# Tuning an antibody Fv against an AsnC family regulator

The target is an AsnC family transcriptional regulator from Pseudodonghicola.

Target sequence: MSTCVFIQLRCKPGTTYRVAEKIALREIHSELYSTSGEYDLLMKVYIPESEDVGKYINDHLLDIEGIERSMTTMTYKVF

Starting Fv, numbered sequentially along each chain: VH: QVQLVQSGGGVVQPGRSLKLSCLASGYTDDDFYMNWVKQRPGRGLEWIGRILVKYGYLHYNQDFKDRFTISRDKSKNTLYLQMNSLRPEDTAVYYCARSNPFEFDDWGQGTLVTVSS VL: DIQMTQSPSTLSASVGDRVTITCKASENSVFALSWYQQKPGKAPKLLIYGASFLQTGVPSRFSGSGSGTDFTLTISSLQPDDFATYYCGQDFKRLFTFGQGTKVEVK

Here is the predicted structure of the unmutated complex.
Amino acid sequence: MSTCVFIQLRCKPGTTYRVAEKIALREIHSELYSTSGEYDLLMKVYIPESEDVGKYINDHLLDIEGIERSMTTMTYKVF
Amino acid sequence: QVQLVQSGGGVVQPGRSLKLSCLASGYTDDDFYMNWVKQRPGRGLEWIGRILVKYGYLHYNQDFKDRFTISRDKSKNTLYLQMNSLRPEDTAVYYCARSNPFEFDDWGQGTLVTVSS
Amino acid sequence: DIQMTQSPSTLSASVGDRVTITCKASENSVFALSWYQQKPGKAPKLLIYGASFLQTGVPSRFSGSGSGTDFTLTISSLQPDDFATYYCGQDFKRLFTFGQGTKVEVK
Repeated sequence: MSTCVFIQLRCKPGTTYRVAEKIALREIHSELYSTSGEYDLLMKVYIPESEDVGKYINDHLLDIEGIERSMTTMTYKVF
Repeated sequence: QVQLVQSGGGVVQPGRSLKLSCLASGYTDDDFYMNWVKQRPGRGLEWIGRILVKYGYLHYNQDFKDRFTISRDKSKNTLYLQMNSLRPEDTAVYYCARSNPFEFDDWGQGTLVTVSS
Repeated sequence: DIQMTQSPSTLSASVGDRVTITCKASENSVFALSWYQQKPGKAPKLLIYGASFLQTGVPSRFSGSGSGTDFTLTISSLQPDDFATYYCGQDFKRLFTFGQGTKVEVK
């Protein structure tokens, strides 16, 4: 079983494409989008329920050069 | 100076199998995809699938996944395409290509496969 | 599945002409659009990546633009070396799709 989360990323100016390339090669996302607004990228990720969400994101994502901010939105099951 | 050198093509009868190879040299790391692309004579490009060299993750065009298998041997720096139950419509030039990860920035020379009776 | 439709399929042009090729995606979230040039008997060559970034070594007469579903490759002044077939391509949800191609030939 896994938990669906959405992760928004703010990238340093001019780095969004390179950050997206690094993310794609990590193979952790189910979907990855560029977005307008305060954030530059939106990810949909399924995290195994046995994992701590915060640790998972830190271990698999936050070492990528160019990420300035991240925001994780937890989801609940759809009715 | 990345180079992709292909081999393994030829003429085969329908229903037979063939394994194509793509030797890669000049790598500085293994964090990229290797892809197979098909081009029938006088036709456009058709993506078959890819493998992430570092981890082995595979992605396939659904039209090919039932008969074609992508693999690699990291110790030999070689990418493979196993083609089974070949049909005349599989007659094409097959390219290997590197992507890192969104676009194909290096291509092999192409390998011709001819499927005829 | 996403589909990539190029227009025109064939284009006749003369040296010096401004050439415009379009690529339409069937889905609204095209992120990683690329353009390729292919000459007969040769492998394709990357021209443009990320919709508008020029690949190293590609002449500046080539440019890419567009967003969403509509993308354009422009050759500002066609040269003899530019008679070729052009493909767009897109990586979306881990599937790559090429357009059907546009052949640019001598008028």

All structures here are computer models, and the binding effects are predicted from those models rather than measured.

## Around the target's helix and E27 loop

The first mutant is VH P101->T / VL F31->I. VH P101 in CDR-H3 rests against the target's E21 and L25, while VL F31 in CDR-L1 covers target Y17, A20, S34 and L41. Bearing these substitutions, the binder is predicted to bind much less strongly, so the starting design remains the baseline. No reliable pose emerges. Losing the proline could loosen CDR-H3, and isoleucine offers less surface than phenylalanine, but this pair cannot separate the two effects.

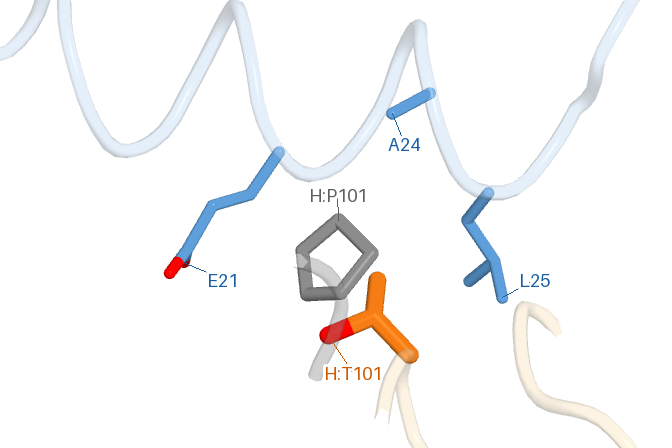
VH P101->T near target E21, A24 and L25, with the old side chain in gray, the new one in orange and target residues in blue. The close-ups each come from a single predicted structure, whose polar contacts are dashed; the text counts only contacts that most of the models share.

Next is VH Y57->L / VH F102->N. Y57 in CDR-H2 lies against target E27, and F102 in CDR-H3 spans target Y17, A20, E21 and A24. What this pair produces is weaker predicted binding, and it is dropped. The pose shifts: VH L57 meets target R26, and VH N102 only grazes target E21 and L25. A small amide is probably a poor replacement for a ring covering the helix's alanines, though the leucine may contribute.

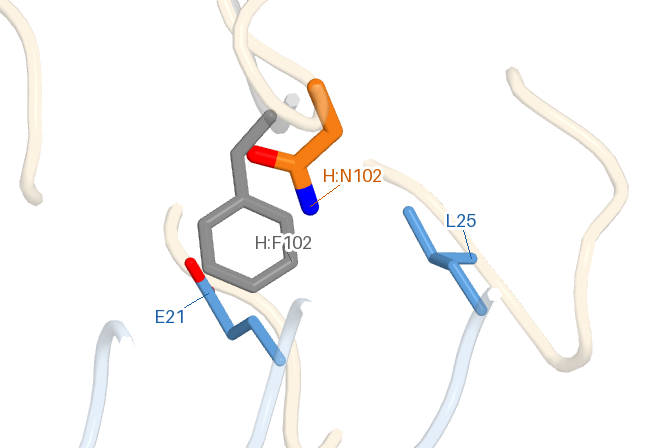
VH F102->N near target E21 and L25, with the old binder overlaid on the new pose.

VH Y57->R / VL R94->Y involves the same tyrosine, plus a CDR-L3 arginine that forms a salt bridge with target E27, touches target H29 and hydrogen-bonds to its backbone. In this variant the modelled interaction is strengthened, and it becomes the baseline.

VH R57 now supplies the salt bridge to target E27. VL Y94 lies against target E27 and H29, keeps the backbone bond and adds a hydrogen bond to the histidine itself. Elsewhere, VL F92 reaches target Y33, and VL F31 trades target L41 for L32. The changes look complementary, since the acid keeps a positive partner while the loop gains an aromatic one.

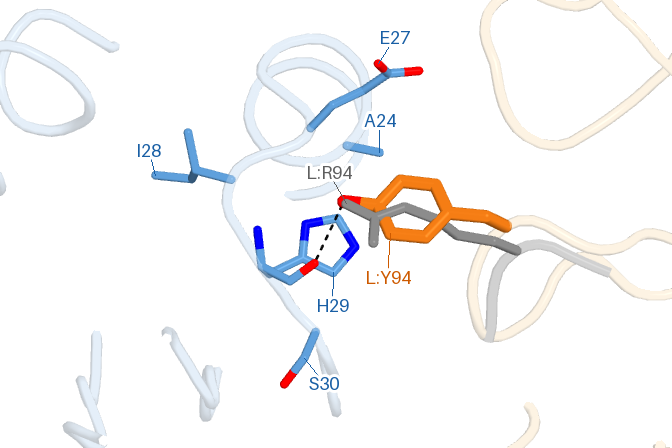
VL R94->Y among target A24, E27, I28, H29 and S30.

VH D31->E / VL F92->I alters a CDR-H1 residue that contacts target L25 and the CDR-L3 ring on target Y33. Applied to the baseline, the pair is predicted to be detrimental and is not kept. VH E31 only brushes the leucine, and VL I92 makes no lasting contact. Poorer packing at either spot could be responsible.

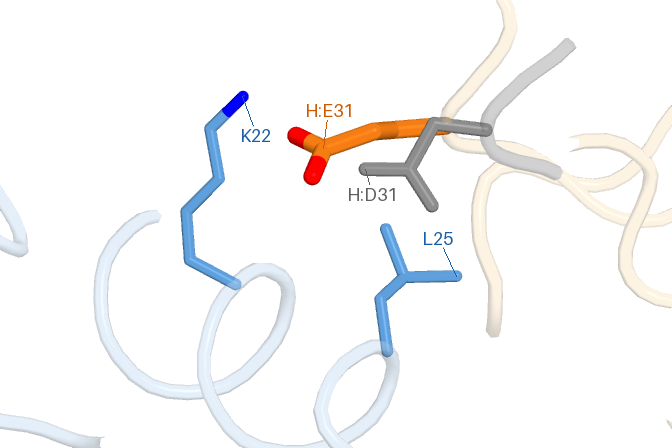
VH D31->E beside target K22 and L25.

In VH Y33->L / VH P101->D, the CDR-H1 tyrosine being replaced touches target L25 and E27 and hydrogen-bonds to E27, while the proline sits on target E21 and L25. This mutant is predicted to be a far weaker binder than the baseline, which stays. It cannot be placed reliably on the target. Leucine has no hydroxyl to offer, and aspartate would bring a negative charge close to target E21, so both changes are suspects.

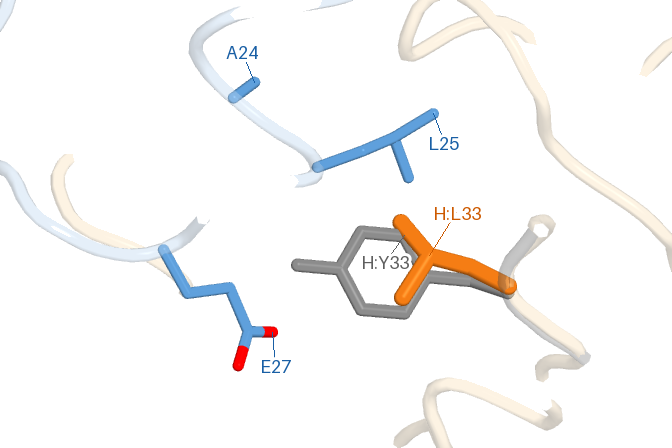
VH Y33->L near target A24, L25 and E27, with the mutant overlaid on the baseline's pose.

## The surroundings of target Y17, L25 and H29

VH D31->Y / VL Y49->N replaces the aspartate at target L25 and a framework tyrosine that leans on target Y17. With these substitutions the binder is expected to bind much less strongly, and both are discarded.

VH Y31 hardly reaches target L25, and VL N49 only skims target Y17 and R18. VL F53, F92 and K93 lose their contacts with target Y17, Y33 and E31, respectively. VH N100 and P101 gain contacts on the helix, apparently too little to compensate. The VL ring may help seat the whole light chain, although the VH change could share the blame.

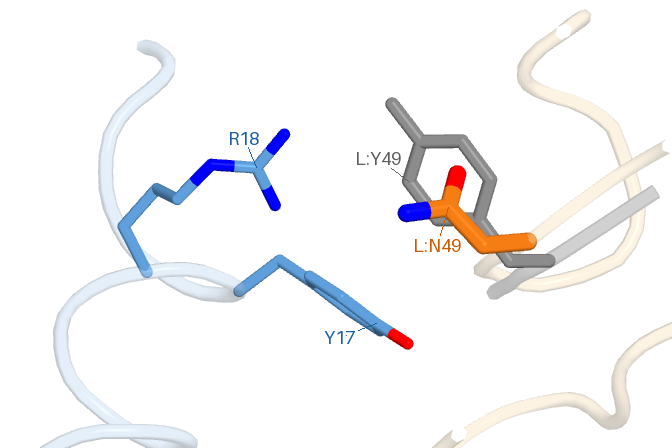
VL Y49->N beside target Y17 and R18.

VH L52->F / VL Y94->N changes two neighbours of target E27: a CDR-H2 leucine, and the tyrosine that also hydrogen-bonds to target H29. The predicted result is far weaker binding, so the baseline holds. There is no trustworthy pose to inspect. Phenylalanine might crowd the loop, and asparagine may be too short to reach where arginine and tyrosine both do.

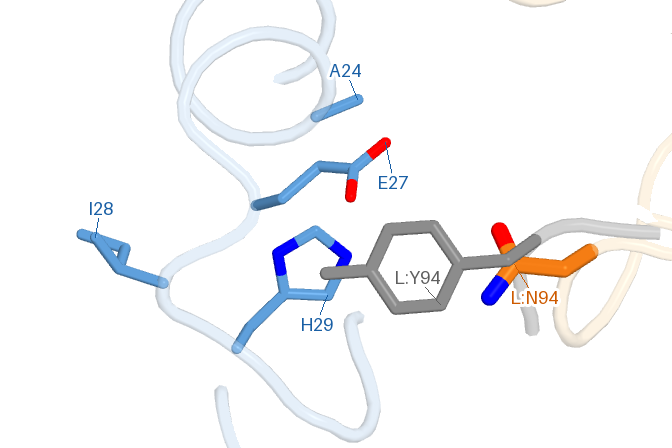
VL Y94->N near target A24, E27, I28 and H29.

VH Y33->N / VL A32->D removes the tyrosine on target L25 and E27, along with a CDR-L1 alanine at the edge of target Y17. In this mutant the computed interaction is greatly weakened, and it too is set aside without a dependable pose. Asparagine can hydrogen-bond but lacks tyrosine's reach and flat surface. Aspartate may also be costly to bury beside the target's ring.

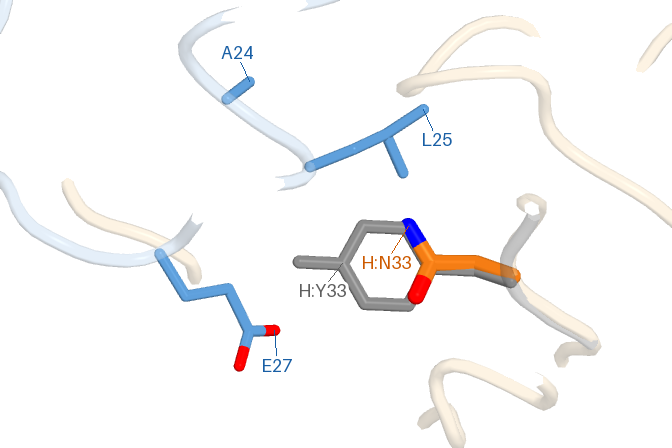
VH Y33->N near target A24, L25 and E27, with the mutant superimposed on the baseline's pose.

VH D31->T / VH Y33->F again concerns the CDR-H1 residues on target L25, of which Y33 also bonds to target E27. The pair is predicted to be detrimental and is left behind. VH T31 still contacts the leucine, and VH F33 keeps the tyrosine's packing but loses its hydrogen bond. VH P101 picks up target A24, and VL F31 regains target L41. With packing preserved, the missing hydroxyl is the likeliest cause, though it is not tested alone.

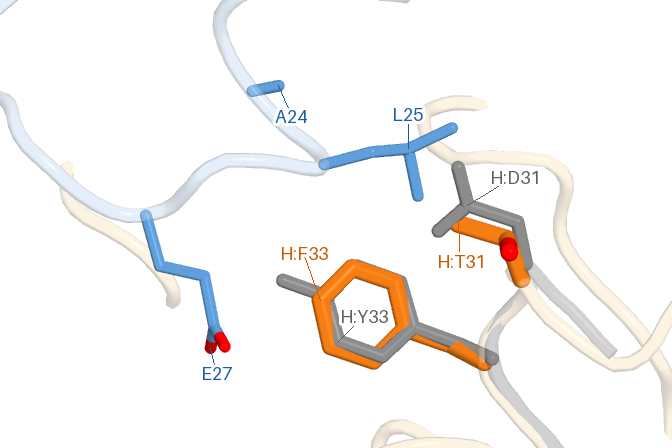
VH Y33->F and VH D31->T beside target A24, L25 and E27.

## CDR-H3 and CDR-H2 at the target's glutamates

The next mutant is VH N100->T / VH E103->H, both in CDR-H3. N100 makes only glancing contact with target E21 and L25. E103 hydrogen-bonds to target Y17 but sits near the like charge of target E21. As a variant of the baseline, this is predicted to be a stronger binder, and both changes are carried forward.

VH T100 lies against target E21 and hydrogen-bonds to it. VH H103 keeps the bond to target Y17 and adds packing against that residue. VH P101 also reaches target A24, while VL F31 lets go of target L32. The likely explanation is that target E21 loses a repelling neighbour and gains a hydrogen-bond donor.

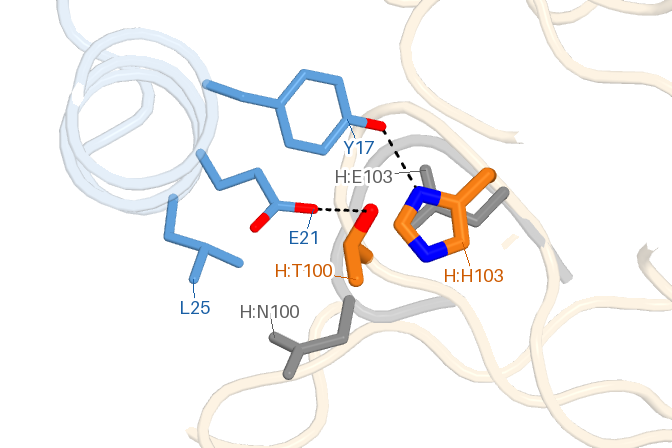
VH E103->H and VH N100->T with target Y17, E21 and L25.

VH Y55->T / VL D91->E changes residues in CDR-H2 and CDR-L3 that have no persistent target contact. Bearing these substitutions, the binder is predicted to bind more strongly, giving a new baseline. VH T55 just brushes target E27, VL E91 stays out of contact, and VH Y33 gains packing against target E27. These contacts do not really explain the gain, which may be indirect.

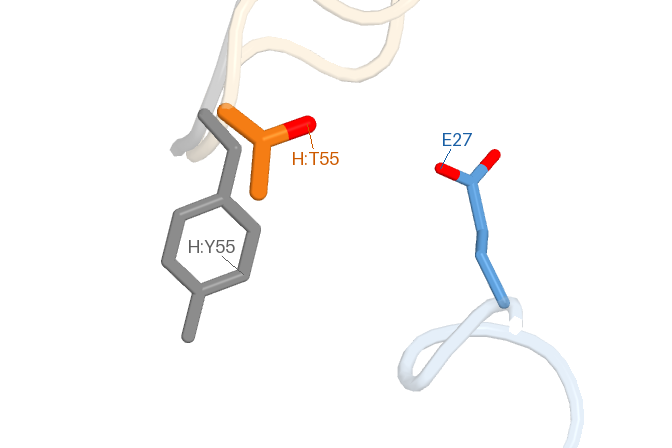
VH Y55->T near target E27.

## The light chain and the target's strand

In VH D31->Y / VL F31->R, the aspartate is by now only marginally touching target L25, whereas the phenylalanine covers target Y17, A20, Y33, S34 and L41. What the pair yields is weaker modelled binding, and it is not adopted. VH Y31 does settle against the leucine, but VL R31 finds no stable partner, and VL A32 loses target Y17. A charged side chain probably suits this largely nonpolar patch badly.

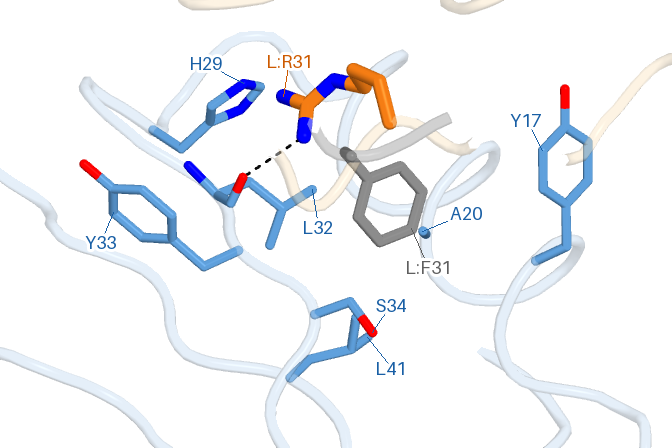
VL F31->R near target Y17, A20, H29, L32, Y33, S34 and L41.

VL G50->E / VL K93->N replaces a CDR-L2 glycine on the fringe of target Y17 and a CDR-L3 lysine that forms a salt bridge with target E31. The predicted interaction is weakened, leaving the baseline in place. VL E50 contacts target Y17 while VL F53 loses it, and VL N93 only skims target S30 and E31. Leaving E31 without a positive partner may hurt, as may the rearrangement around Y17.

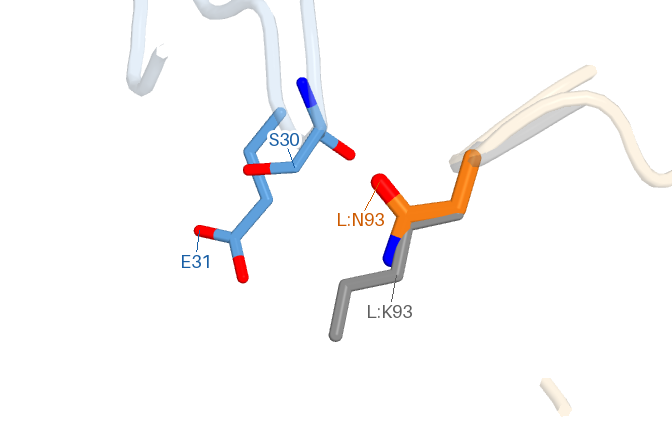
VL K93->N beside target S30 and E31.

VL S29->R / VL K93->G takes away the same lysine and changes a CDR-L1 serine that is scarcely in contact with target Y33. Together they are predicted to be roughly neutral, so the baseline is retained. VL G93 merely grazes target S30, but VL R29 takes over the salt bridge to target E31 and lies against target Y33. VL F92 gains target E31, and VL F31 loses target Y17. This suggests that the positive charge can come from either loop.

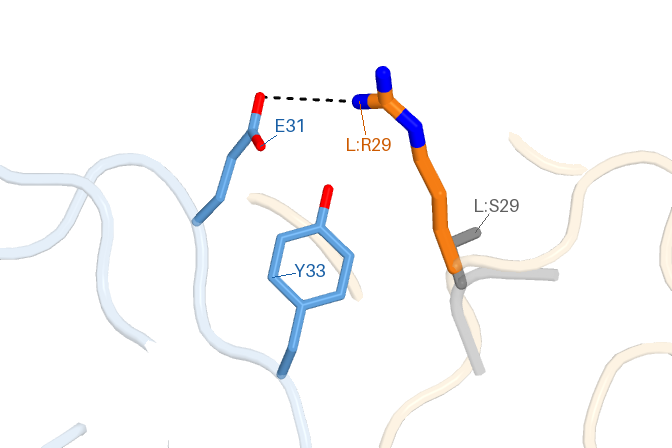
VL S29->R with target E31 and Y33.

VL F31->I / VL F92->L swaps out the ring on the patch between helix and strand, and the ring on target Y33. This mutant is predicted to be about as effective a binder as the baseline and does not replace it. VL I31 still touches target Y17, A20 and S34, VL L92 brushes target Y33, and VL K93 loses its salt bridge.

Neither ring seems essential here, and nor does that bridge. The tolerance of VL I31 also points to VH P101->T as the main problem in the first mutant, although the backgrounds differ.

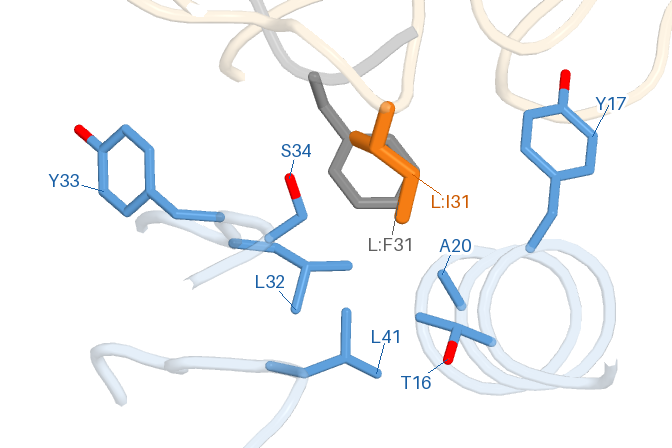
VL F31->I among target T16, Y17, A20, L32, Y33, S34 and L41.

VH P101->I / VL S29->R replaces the proline, now on target E21, A24 and L25, and the serine near target Y33. With these changes the binder is predicted to bind far less strongly, and they are rejected.

VH I101 keeps only target A24, and VL R29 forms no salt bridge this time. VH Y33, VH F102 and VL F92 lose packing against target E27, A24 and Y33, respectively. Since VL R29 is tolerated in another mutant, the proline's loss is the likelier cause, perhaps because its rigid ring shapes CDR-H3.

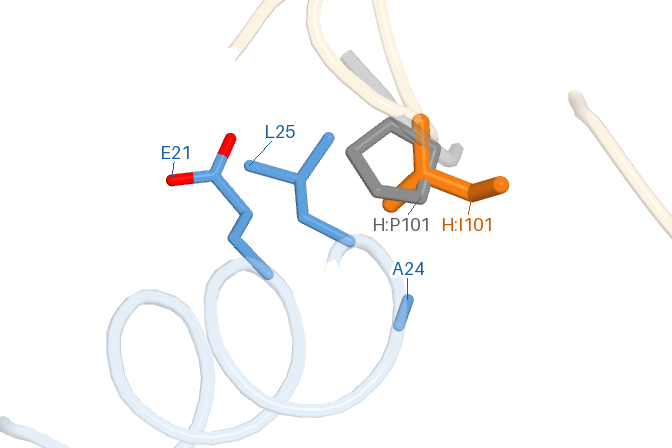
VH P101->I beside target E21, A24 and L25.

## What the target wants from a binder

The best design carries VH Y55->T / VH Y57->R / VH N100->T / VH E103->H / VL D91->E / VL R94->Y. It is predicted to bind far better than the start, with a confidently modelled interface.

Its sequence: VH: QVQLVQSGGGVVQPGRSLKLSCLASGYTDDDFYMNWVKQRPGRGLEWIGRILVKTGRLHYNQDFKDRFTISRDKSKNTLYLQMNSLRPEDTAVYYCARSTPFHFDDWGQGTLVTVSS VL: DIQMTQSPSTLSASVGDRVTITCKASENSVFALSWYQQKPGKAPKLLIYGASFLQTGVPSRFSGSGSGTDFTLTISSLQPDDFATYYCGQEFKYLFTFGQGTKVEVK

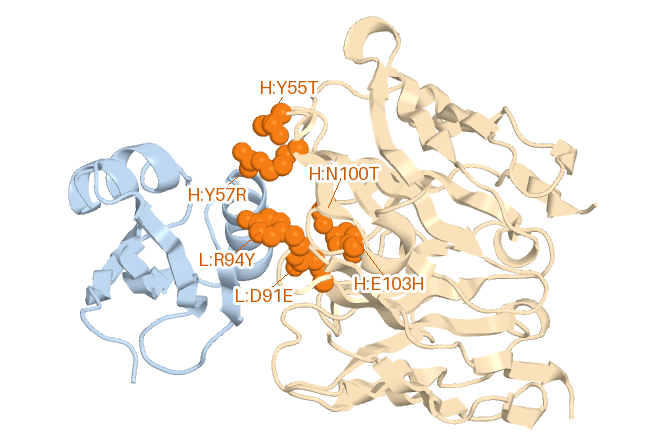
The final complex, with the target in pale blue, the binder in pale orange and the side chains that differ from the start as orange spheres.

Every mutant pairs two changes, so preferences at single positions are inferences. On the target's helix, the predictions favor proline at VH 101, a large nonpolar ring at VH 102 and a hydrogen-bond donor such as VH T100 for target E21. Target Y17 is best served by a surround of rings, from VH F102 and H103 and VL Y49 and F53. VL 31 suits a hydrophobic residue, either phenylalanine or isoleucine.

At the target's loop, the predictions favor giving E27 the hydroxyl of VH Y33, the charge of VH R57 and the packing of VH L52, with VL Y94 hydrogen-bonding to target H29. A positive residue near target E31, from VL 93 or VL 29, looks useful but not indispensable.

They argue against acids near target E21, arginine at VL 31, replacing VH P101 or VH Y33, and shrinking the rings at VH 102, VL 49 or VL 94 to asparagine.